# Editing a nanobody against a bacterial ferritin family protein

A phenylalanine on a helix, one turn from another, marks the site where this nanobody meets its target, a bacterial ferritin family protein. The site also takes in neighbouring helical surface and loops. All structures and effects here come from a model's assessment of the predicted interface, not from measurement.

Target sequence: MKNDLTAVEVIGMGIRSEQDAAAFYGKVSKKVKNPLVRAKFEQLAREEVGHKAMLVAMYQKITGEKNPPQIPGEPDTAEKGGVLIDVEDMEELLNFAIFREQESSRFYSEAASFSKDPSGKRTLEYLAGIERAHEAMLAEEKAAFLRDRDWYLNNDDIQLVGP

Starting nanobody: QVQLVESGGGLVQAGDSLRLSCAASGLTFSDYNMGWFRQAPGREREFVASIYSNGIRTYGTDSVKGRFAISRDNAKNTMYLQMNSLKPEDTAVYYCAASSFYFVRLNPDYWGQGTQVTVSS

The two are predicted to dock like this:
Amino acid sequence: MKNDLTAVEVIGMGIRSEQDAAAFYGKVSKKVKNPLVRAKFEQLAREEVGHKAMLVAMYQKITGEKNPPQIPGEPDTAEKGGVLIDVEDMEELLNFAIFREQESSRFYSEAASFSKDPSGKRTLEYLAGIERAHEAMLAEEKAAFLRDRDWYLNNDDIQLVGP
Amino acid sequence: QVQLVESGGGLVQAGDSLRLSCAASGLTFSDYNMGWFRQAPGREREFVASIYSNGIRTYGTDSVKGRFAISRDNAKNTMYLQMNSLKPEDTAVYYCAASSFYFVRLNPDYWGQGTQVTVSS
């Protein structure tokens, strides 16, 4: 990451990254029939929406504007702010998810280290920590997928869960 | 220093194909995420496609994904954009971009000078 980015530019990059992640996890959740697995990706998508909202609030505080400006190169039709990933294989999707979380954690950590605002710094450190936790959880998901691919994708008898 | 040089643009008719190239120098190409952007007259620059150092490809819209294919050849330090079924709305200057970070789409570290693609009806 270049060290000459402004706080507004960093926040804008974060907002778009979280929007892309929410769309991505939403699409992944629709690829699995297993309700336990689907719920995990649905929760990840909701968490990334929450991260976006935190960054939008930071933007509004710094600039006084209600709506962040459109970031150059933002896809206006990337199905609710995501990019179109050219991969349909679940293992490759999990690899991309892990990579994305690693890079996002690094991004927020670096942004926090340059932040002059104590409140903004704490928020960025929090996001870096959450993205690290997401990376660890996704590594466990990849391991689960590799242990039993059919169960991971297709098991739908969990509805009988009970004593 | 780092240079990105686009080539392969030109004037074509709707329905034709073009292949753009981006030759990179002054960087360890295999470590970089690469992307294509375009800017039509009077419009803002828009993301077209990217290819990560790990080979994952992304596209900006469904229209592009079905017609364009991004690729890279690390041995030649070159990225490509194969553009099929070209339409007049694809007319733009196409820019190569590079980033050592995930966010090539959002804030590339390096840009090329651009190559003109013009699609006549």

Numbering runs sequentially along each chain, without an antibody scheme. Each candidate is made from the parent, the best design so far.

## p.Phe101Arg

Predicted binding after p.Phe101Arg is reduced. In the parent, this CDR3 ring rests against target Glu103, Arg106 and Phe107. The candidate cannot be placed reliably, so the cause is uncertain, but arginine removes an aromatic face and could bring positive charge near target Arg106.

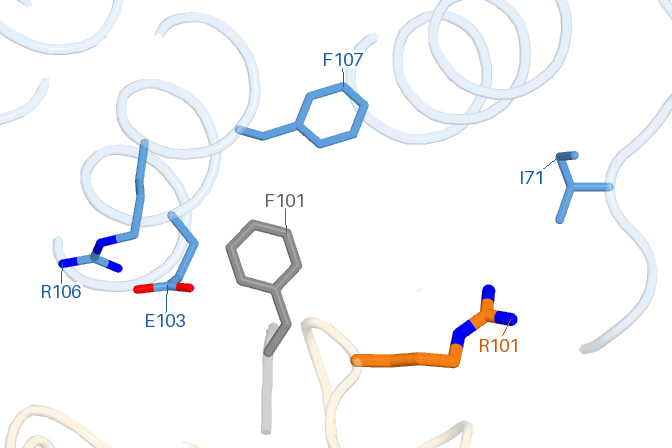
Close-up of p.Phe101Arg, with the old side chain gray, the new one orange, and target residues including Glu103, Arg106 and Phe107 blue. The close-ups each come from a single predicted structure, whose polar contacts are dashed; only those that persist from model to model count as bonds in the text.

## p.Arg105Gly

The p.Arg105Gly candidate is predicted to underperform the parent. Arg105 in CDR3 forms a salt bridge with target Asp20 and lies against target Val83. Glycine has no side chain for either role and may loosen the loop, though the model offers no dependable complex to inspect.

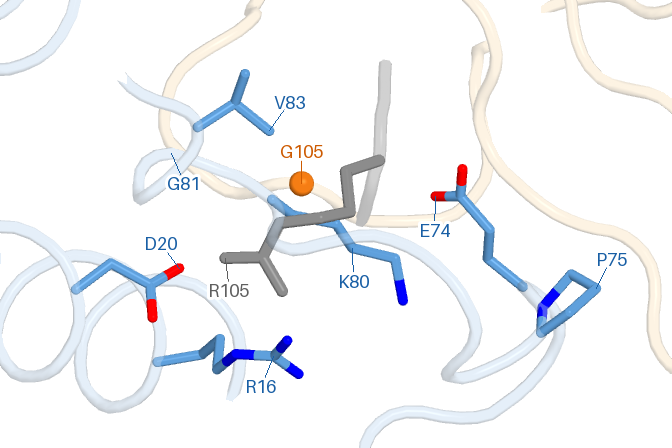
The p.Arg105Gly edit with target Arg16, Asp20 and Val83.

## p.Arg105Tyr

For p.Arg105Tyr, the model expects binding to rise. A hydrogen bond replaces the salt bridge to target Asp20, and packing against target Val83 remains, although binder Lys65 leaves target Leu84. Positive charge thus appears dispensable here, perhaps because a ring with a polar tip suits both neighbours. This candidate becomes the parent.

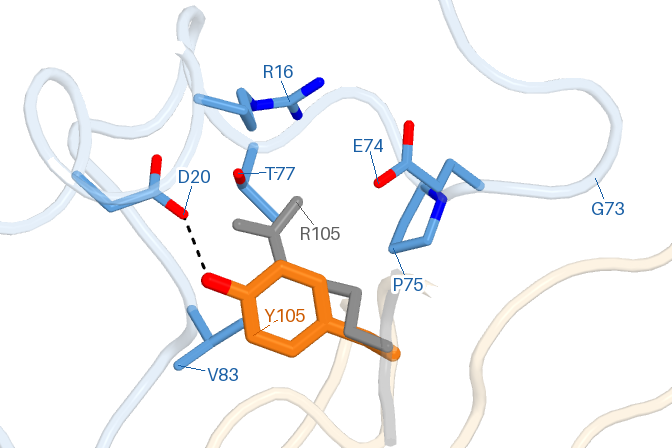
The p.Arg105Tyr edit with target Asp20, Pro75 and Val83.

## p.Tyr105Ile

With p.Tyr105Ile, the modelled association seems to deteriorate. Isoleucine is shorter than tyrosine and cannot hydrogen-bond to target Asp20. No trustworthy arrangement emerges, but together with glycine it suggests that this position needs reach and possibly a polar end. Tyrosine stays.

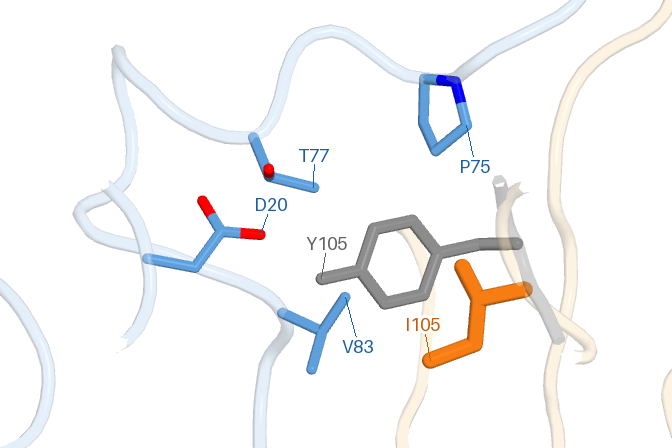
The p.Tyr105Ile candidate overlaid on the parent's pose, with target Asp20, Pro75 and Val83.

## p.Arg57Lys

The predicted interface for p.Arg57Lys is likely on a par with the parent's. Both versions of this CDR2 residue form a main-chain hydrogen bond with the backbone of target Asp86. That bond needs no particular side chain, which may explain the tolerance. The parent keeps arginine.

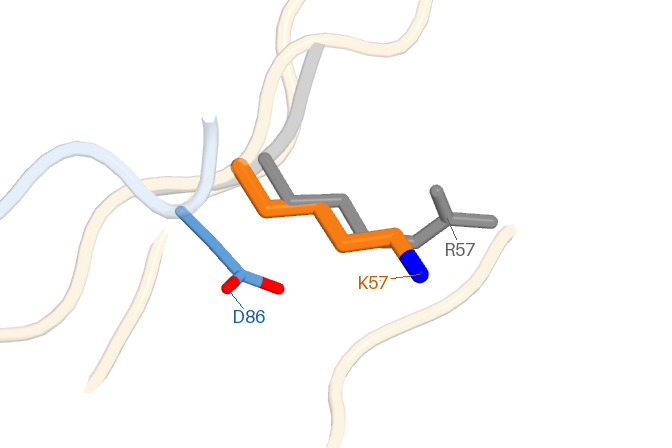
The p.Arg57Lys edit beside target Asp86.

## p.Phe103Pro

Against the parent, p.Phe103Pro is computed to be about equivalent. The CDR3 phenylalanine contacts target Ser17 and Phe107, whereas proline only grazes target Glu103. Binder Lys65 also returns to target Leu84. The ring seems to add little overall, but the edit is not carried forward.

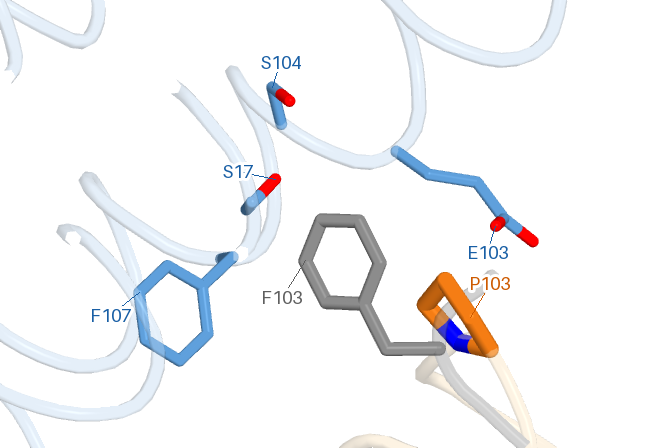
The p.Phe103Pro edit with target Ser17, Glu103 and Phe107.

## p.Tyr59Thr

Binding after p.Tyr59Thr is predicted to be reduced. Tyr59 in CDR2 pairs its backbone with that of target Leu84 and leans on target Asp86. Threonine could in principle keep the backbone bond, so lost ring packing is a plausible cause, although the candidate's placement is too uncertain to confirm it.

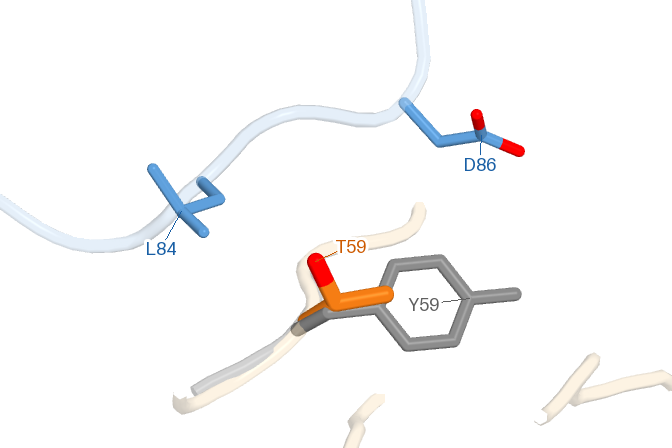
The p.Tyr59Thr candidate overlaid on the parent's pose, with target Leu84 and Asp86.

## p.Tyr52Thr

In the prediction, p.Tyr52Thr underperforms the parent by a wide margin. Tyr52 in CDR2 nestles against target Phe96 and Phe99, the paired helical rings. The model finds no convincing complex for the candidate. A small, branched threonine probably cannot cover this aromatic patch.

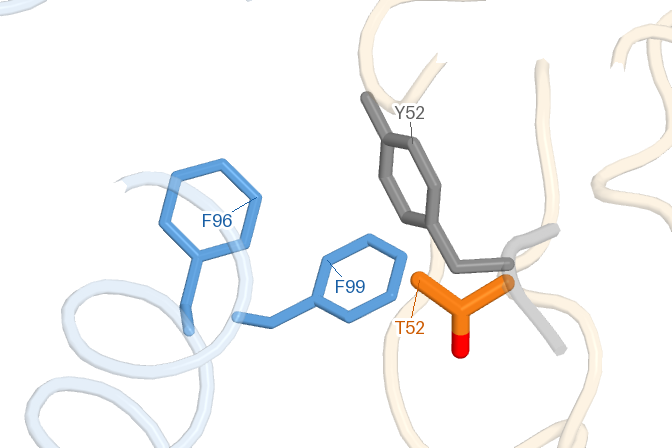
The p.Tyr52Thr candidate overlaid on the parent's pose, with target Phe96 and Phe99.

## p.Tyr59Phe

For p.Tyr59Phe, the model expects binding to hold. Phenylalanine preserves both the backbone bond to target Leu84 and the packing against target Asp86. Read alongside threonine, this suggests that the ring matters and its hydroxyl does not. The parent retains tyrosine.

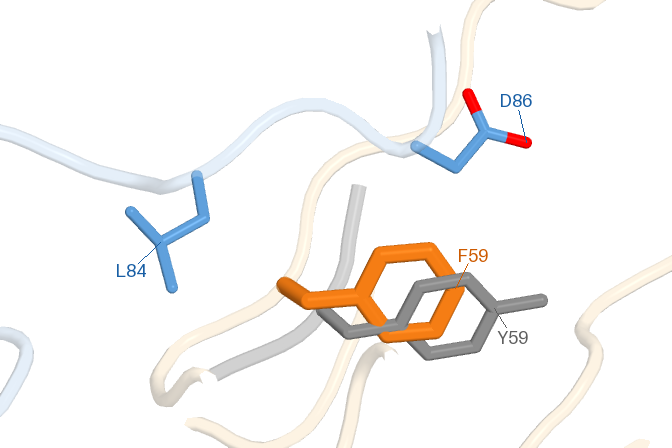
The p.Tyr59Phe edit with target Leu84 and Asp86.

## p.Ile56Val

With p.Ile56Val, the modelled association seems to hold steady. The smaller CDR2 side chain still meets target Phe96 and adds target Val87. Elsewhere, binder Arg45 and Phe47 gain backbone bonds to target Gly73 and binder Lys65 reaches target Leu84, while binder Asn54 leaves target Phe99. Either aliphatic residue appears adequate, and isoleucine stays.

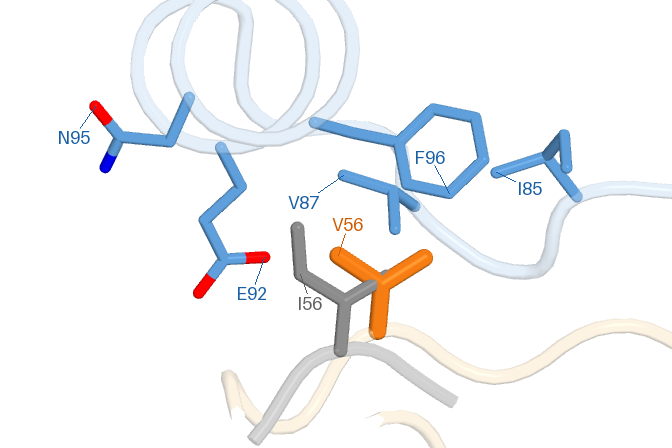
The p.Ile56Val edit with target Ile85, Val87 and Phe96.

## p.Tyr102Leu

The computed interface for p.Tyr102Leu is likely as good as the parent's. Tyr102 in CDR3 lies against target Phe96, Phe99, Arg100 and Glu103 and hydrogen-bonds to that arginine; leucine keeps only the glutamate contact. Binder Phe37, Ile56 and Lys65 gain packing on the target's loops, while binder Asn54 loses target Phe99. The contacts do not clearly explain this tolerance, and the parent is unchanged.

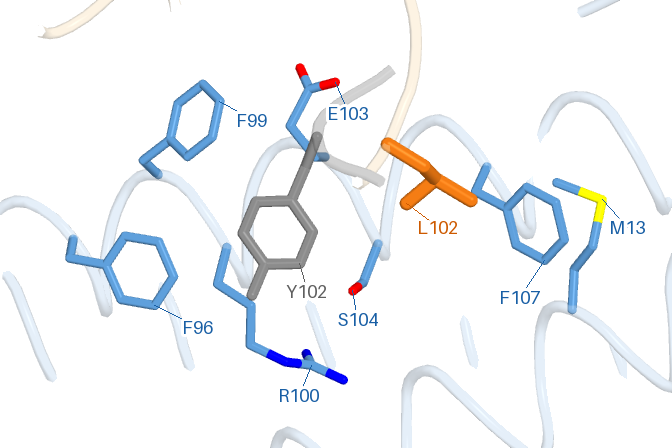
The p.Tyr102Leu edit with target Phe96, Phe99, Arg100 and Glu103.

## p.Asn54Ile

Compared with the parent, p.Asn54Ile gives far stronger predicted binding. This CDR2 position touches target Phe99 before and after, but a hydrocarbon side chain probably suits the ring better than a polar amide that is costly to strip of water. Binder Ile56 also gains target Val87, and binder Phe103 gains target Met13. The edit joins p.Arg105Tyr in the parent.

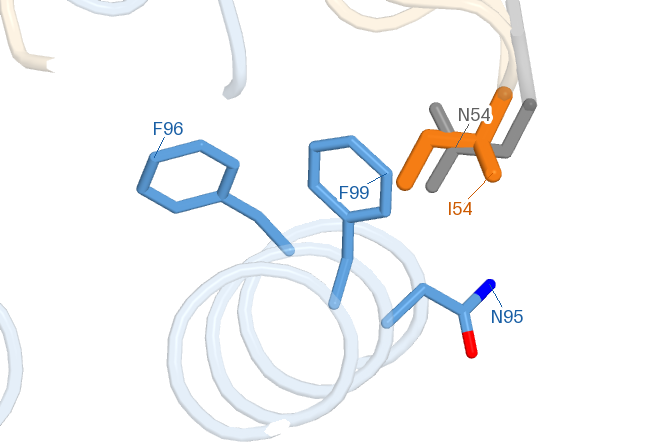
The p.Asn54Ile edit with target Asn95, Phe96 and Phe99.

## p.Phe103Leu

Predicted binding after p.Phe103Leu is improved. Leucine keeps contact with target Ser17 and trades target Met13 and Phe107 for Asp20. New hydrogen bonds link binder Asn33 to target Glu103 and binder Tyr102 to target Asp20, while binder Phe101 reaches target Ser17. Leucine may let its neighbours settle while preserving packing that proline gives up. The edit is carried forward.

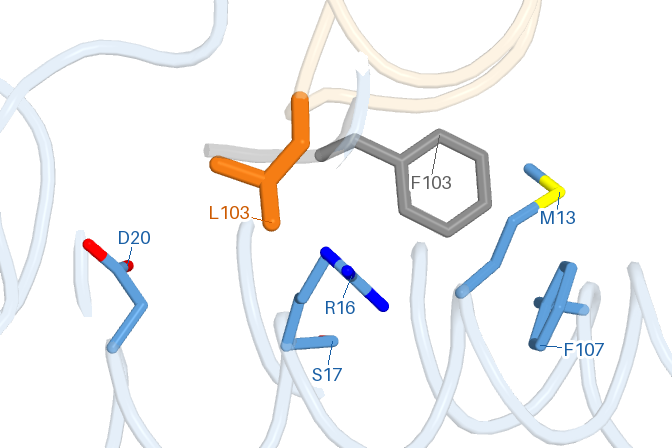
The p.Phe103Leu edit with target Met13, Ser17, Asp20 and Phe107.

## p.Phe101Leu

The p.Phe101Leu candidate is expected to underperform the parent. The ring sits against target Ser17, Glu103 and Phe107, whereas leucine meets target Met1 instead. The hydrogen bonds just gained disappear, and binder Tyr102 loses target Phe96; added contacts from binder Leu103 and Tyr105 do not compensate. Since arginine also fares worse, this position seems to prefer an aromatic ring.

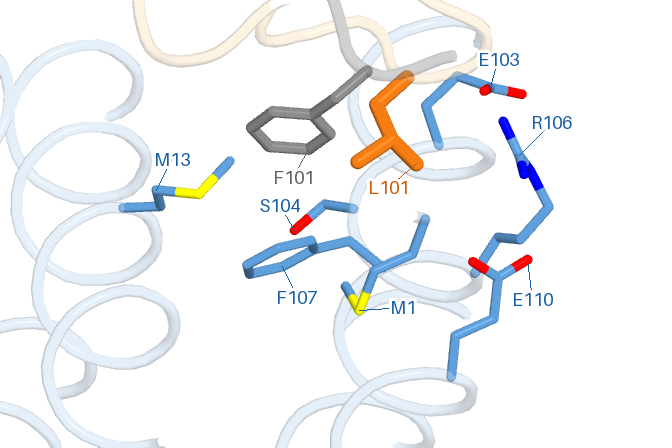
The p.Phe101Leu edit with target Met1, Glu103 and Phe107.

## p.Ser53Asp

For p.Ser53Asp, the model expects binding to fall sharply. Ser53 in CDR2 only brushes target Phe99, while aspartate presses against it. The added contact is probably unfavorable because it puts a carboxylate against a nonpolar ring that cannot replace the surrounding water.

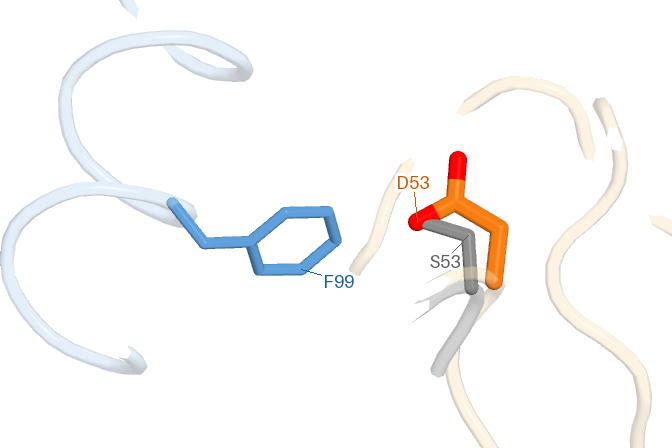
The p.Ser53Asp edit beside target Phe99.

## p.Tyr102Arg

With p.Tyr102Arg, the modelled association seems to deteriorate greatly. Arginine hydrogen-bonds to target Ser17, Ser104 and the backbone of Arg100, but loses tyrosine's bond to target Asp20 and its packing against target Phe96, Phe99 and Glu103. Binder Phe47 also lets go of target Gly73 and Pro75. Leucine sheds much of the same packing without penalty in an earlier parent, so the likelier cause is the new positive charge close to target Arg100.

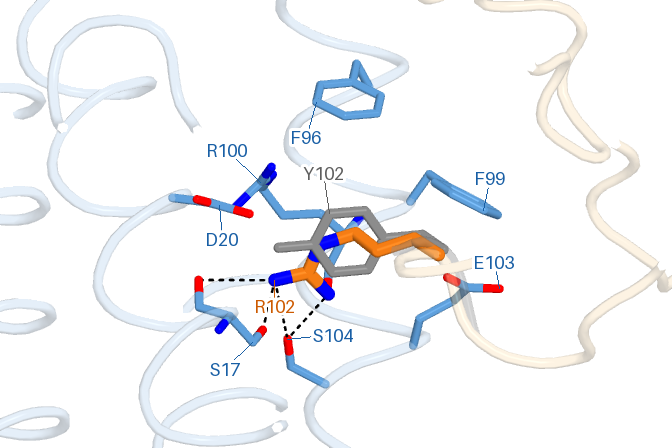
The p.Tyr102Arg edit with target Ser17, Asp20, Arg100 and Ser104.

## The resulting design

The best design is p.Asn54Ile + p.Phe103Leu + p.Arg105Tyr. It is predicted to bind far better than the starting nanobody, and its interface is modelled with confidence.

Final sequence: QVQLVESGGGLVQAGDSLRLSCAASGLTFSDYNMGWFRQAPGREREFVASIYSIGIRTYGTDSVKGRFAISRDNAKNTMYLQMNSLKPEDTAVYYCAASSFYLVYLNPDYWGQGTQVTVSS

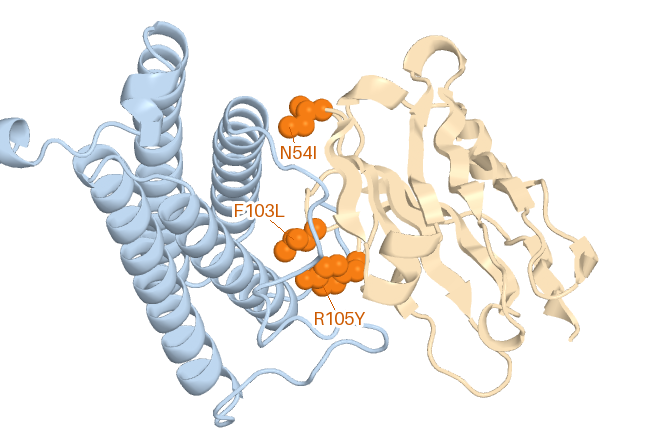
The whole final complex, with the target pale blue, the binder pale orange and the side chains that differ from the start as orange spheres.

## What this target wants from a binder

The predictions favor nonpolar cover from CDR2 over target Phe96 and Phe99: an aromatic ring at binder position 52, isoleucine at 54, and isoleucine or valine at 56. Binder positions 57 and 59 pair their backbones with the target loop at Asp86 and Leu84. Arginine or lysine serves at the former, and tyrosine or phenylalanine at the latter.

In CDR3, they favor phenylalanine at 101 against target Phe107, leucine at 103 beside target Ser17, and tyrosine at 105. In the final design, that tyrosine lies on target Glu74, Pro75 and Val83 without its earlier hydrogen bond, so packing may be its main contribution. Binder Tyr102 links the aromatic patch to nearby polar residues, although an earlier parent tolerates leucine there.

The predictions argue against aspartate at binder position 53, arginine at 102, arginine or leucine at 101, and smaller nonaromatic side chains at 52, 59 and 105.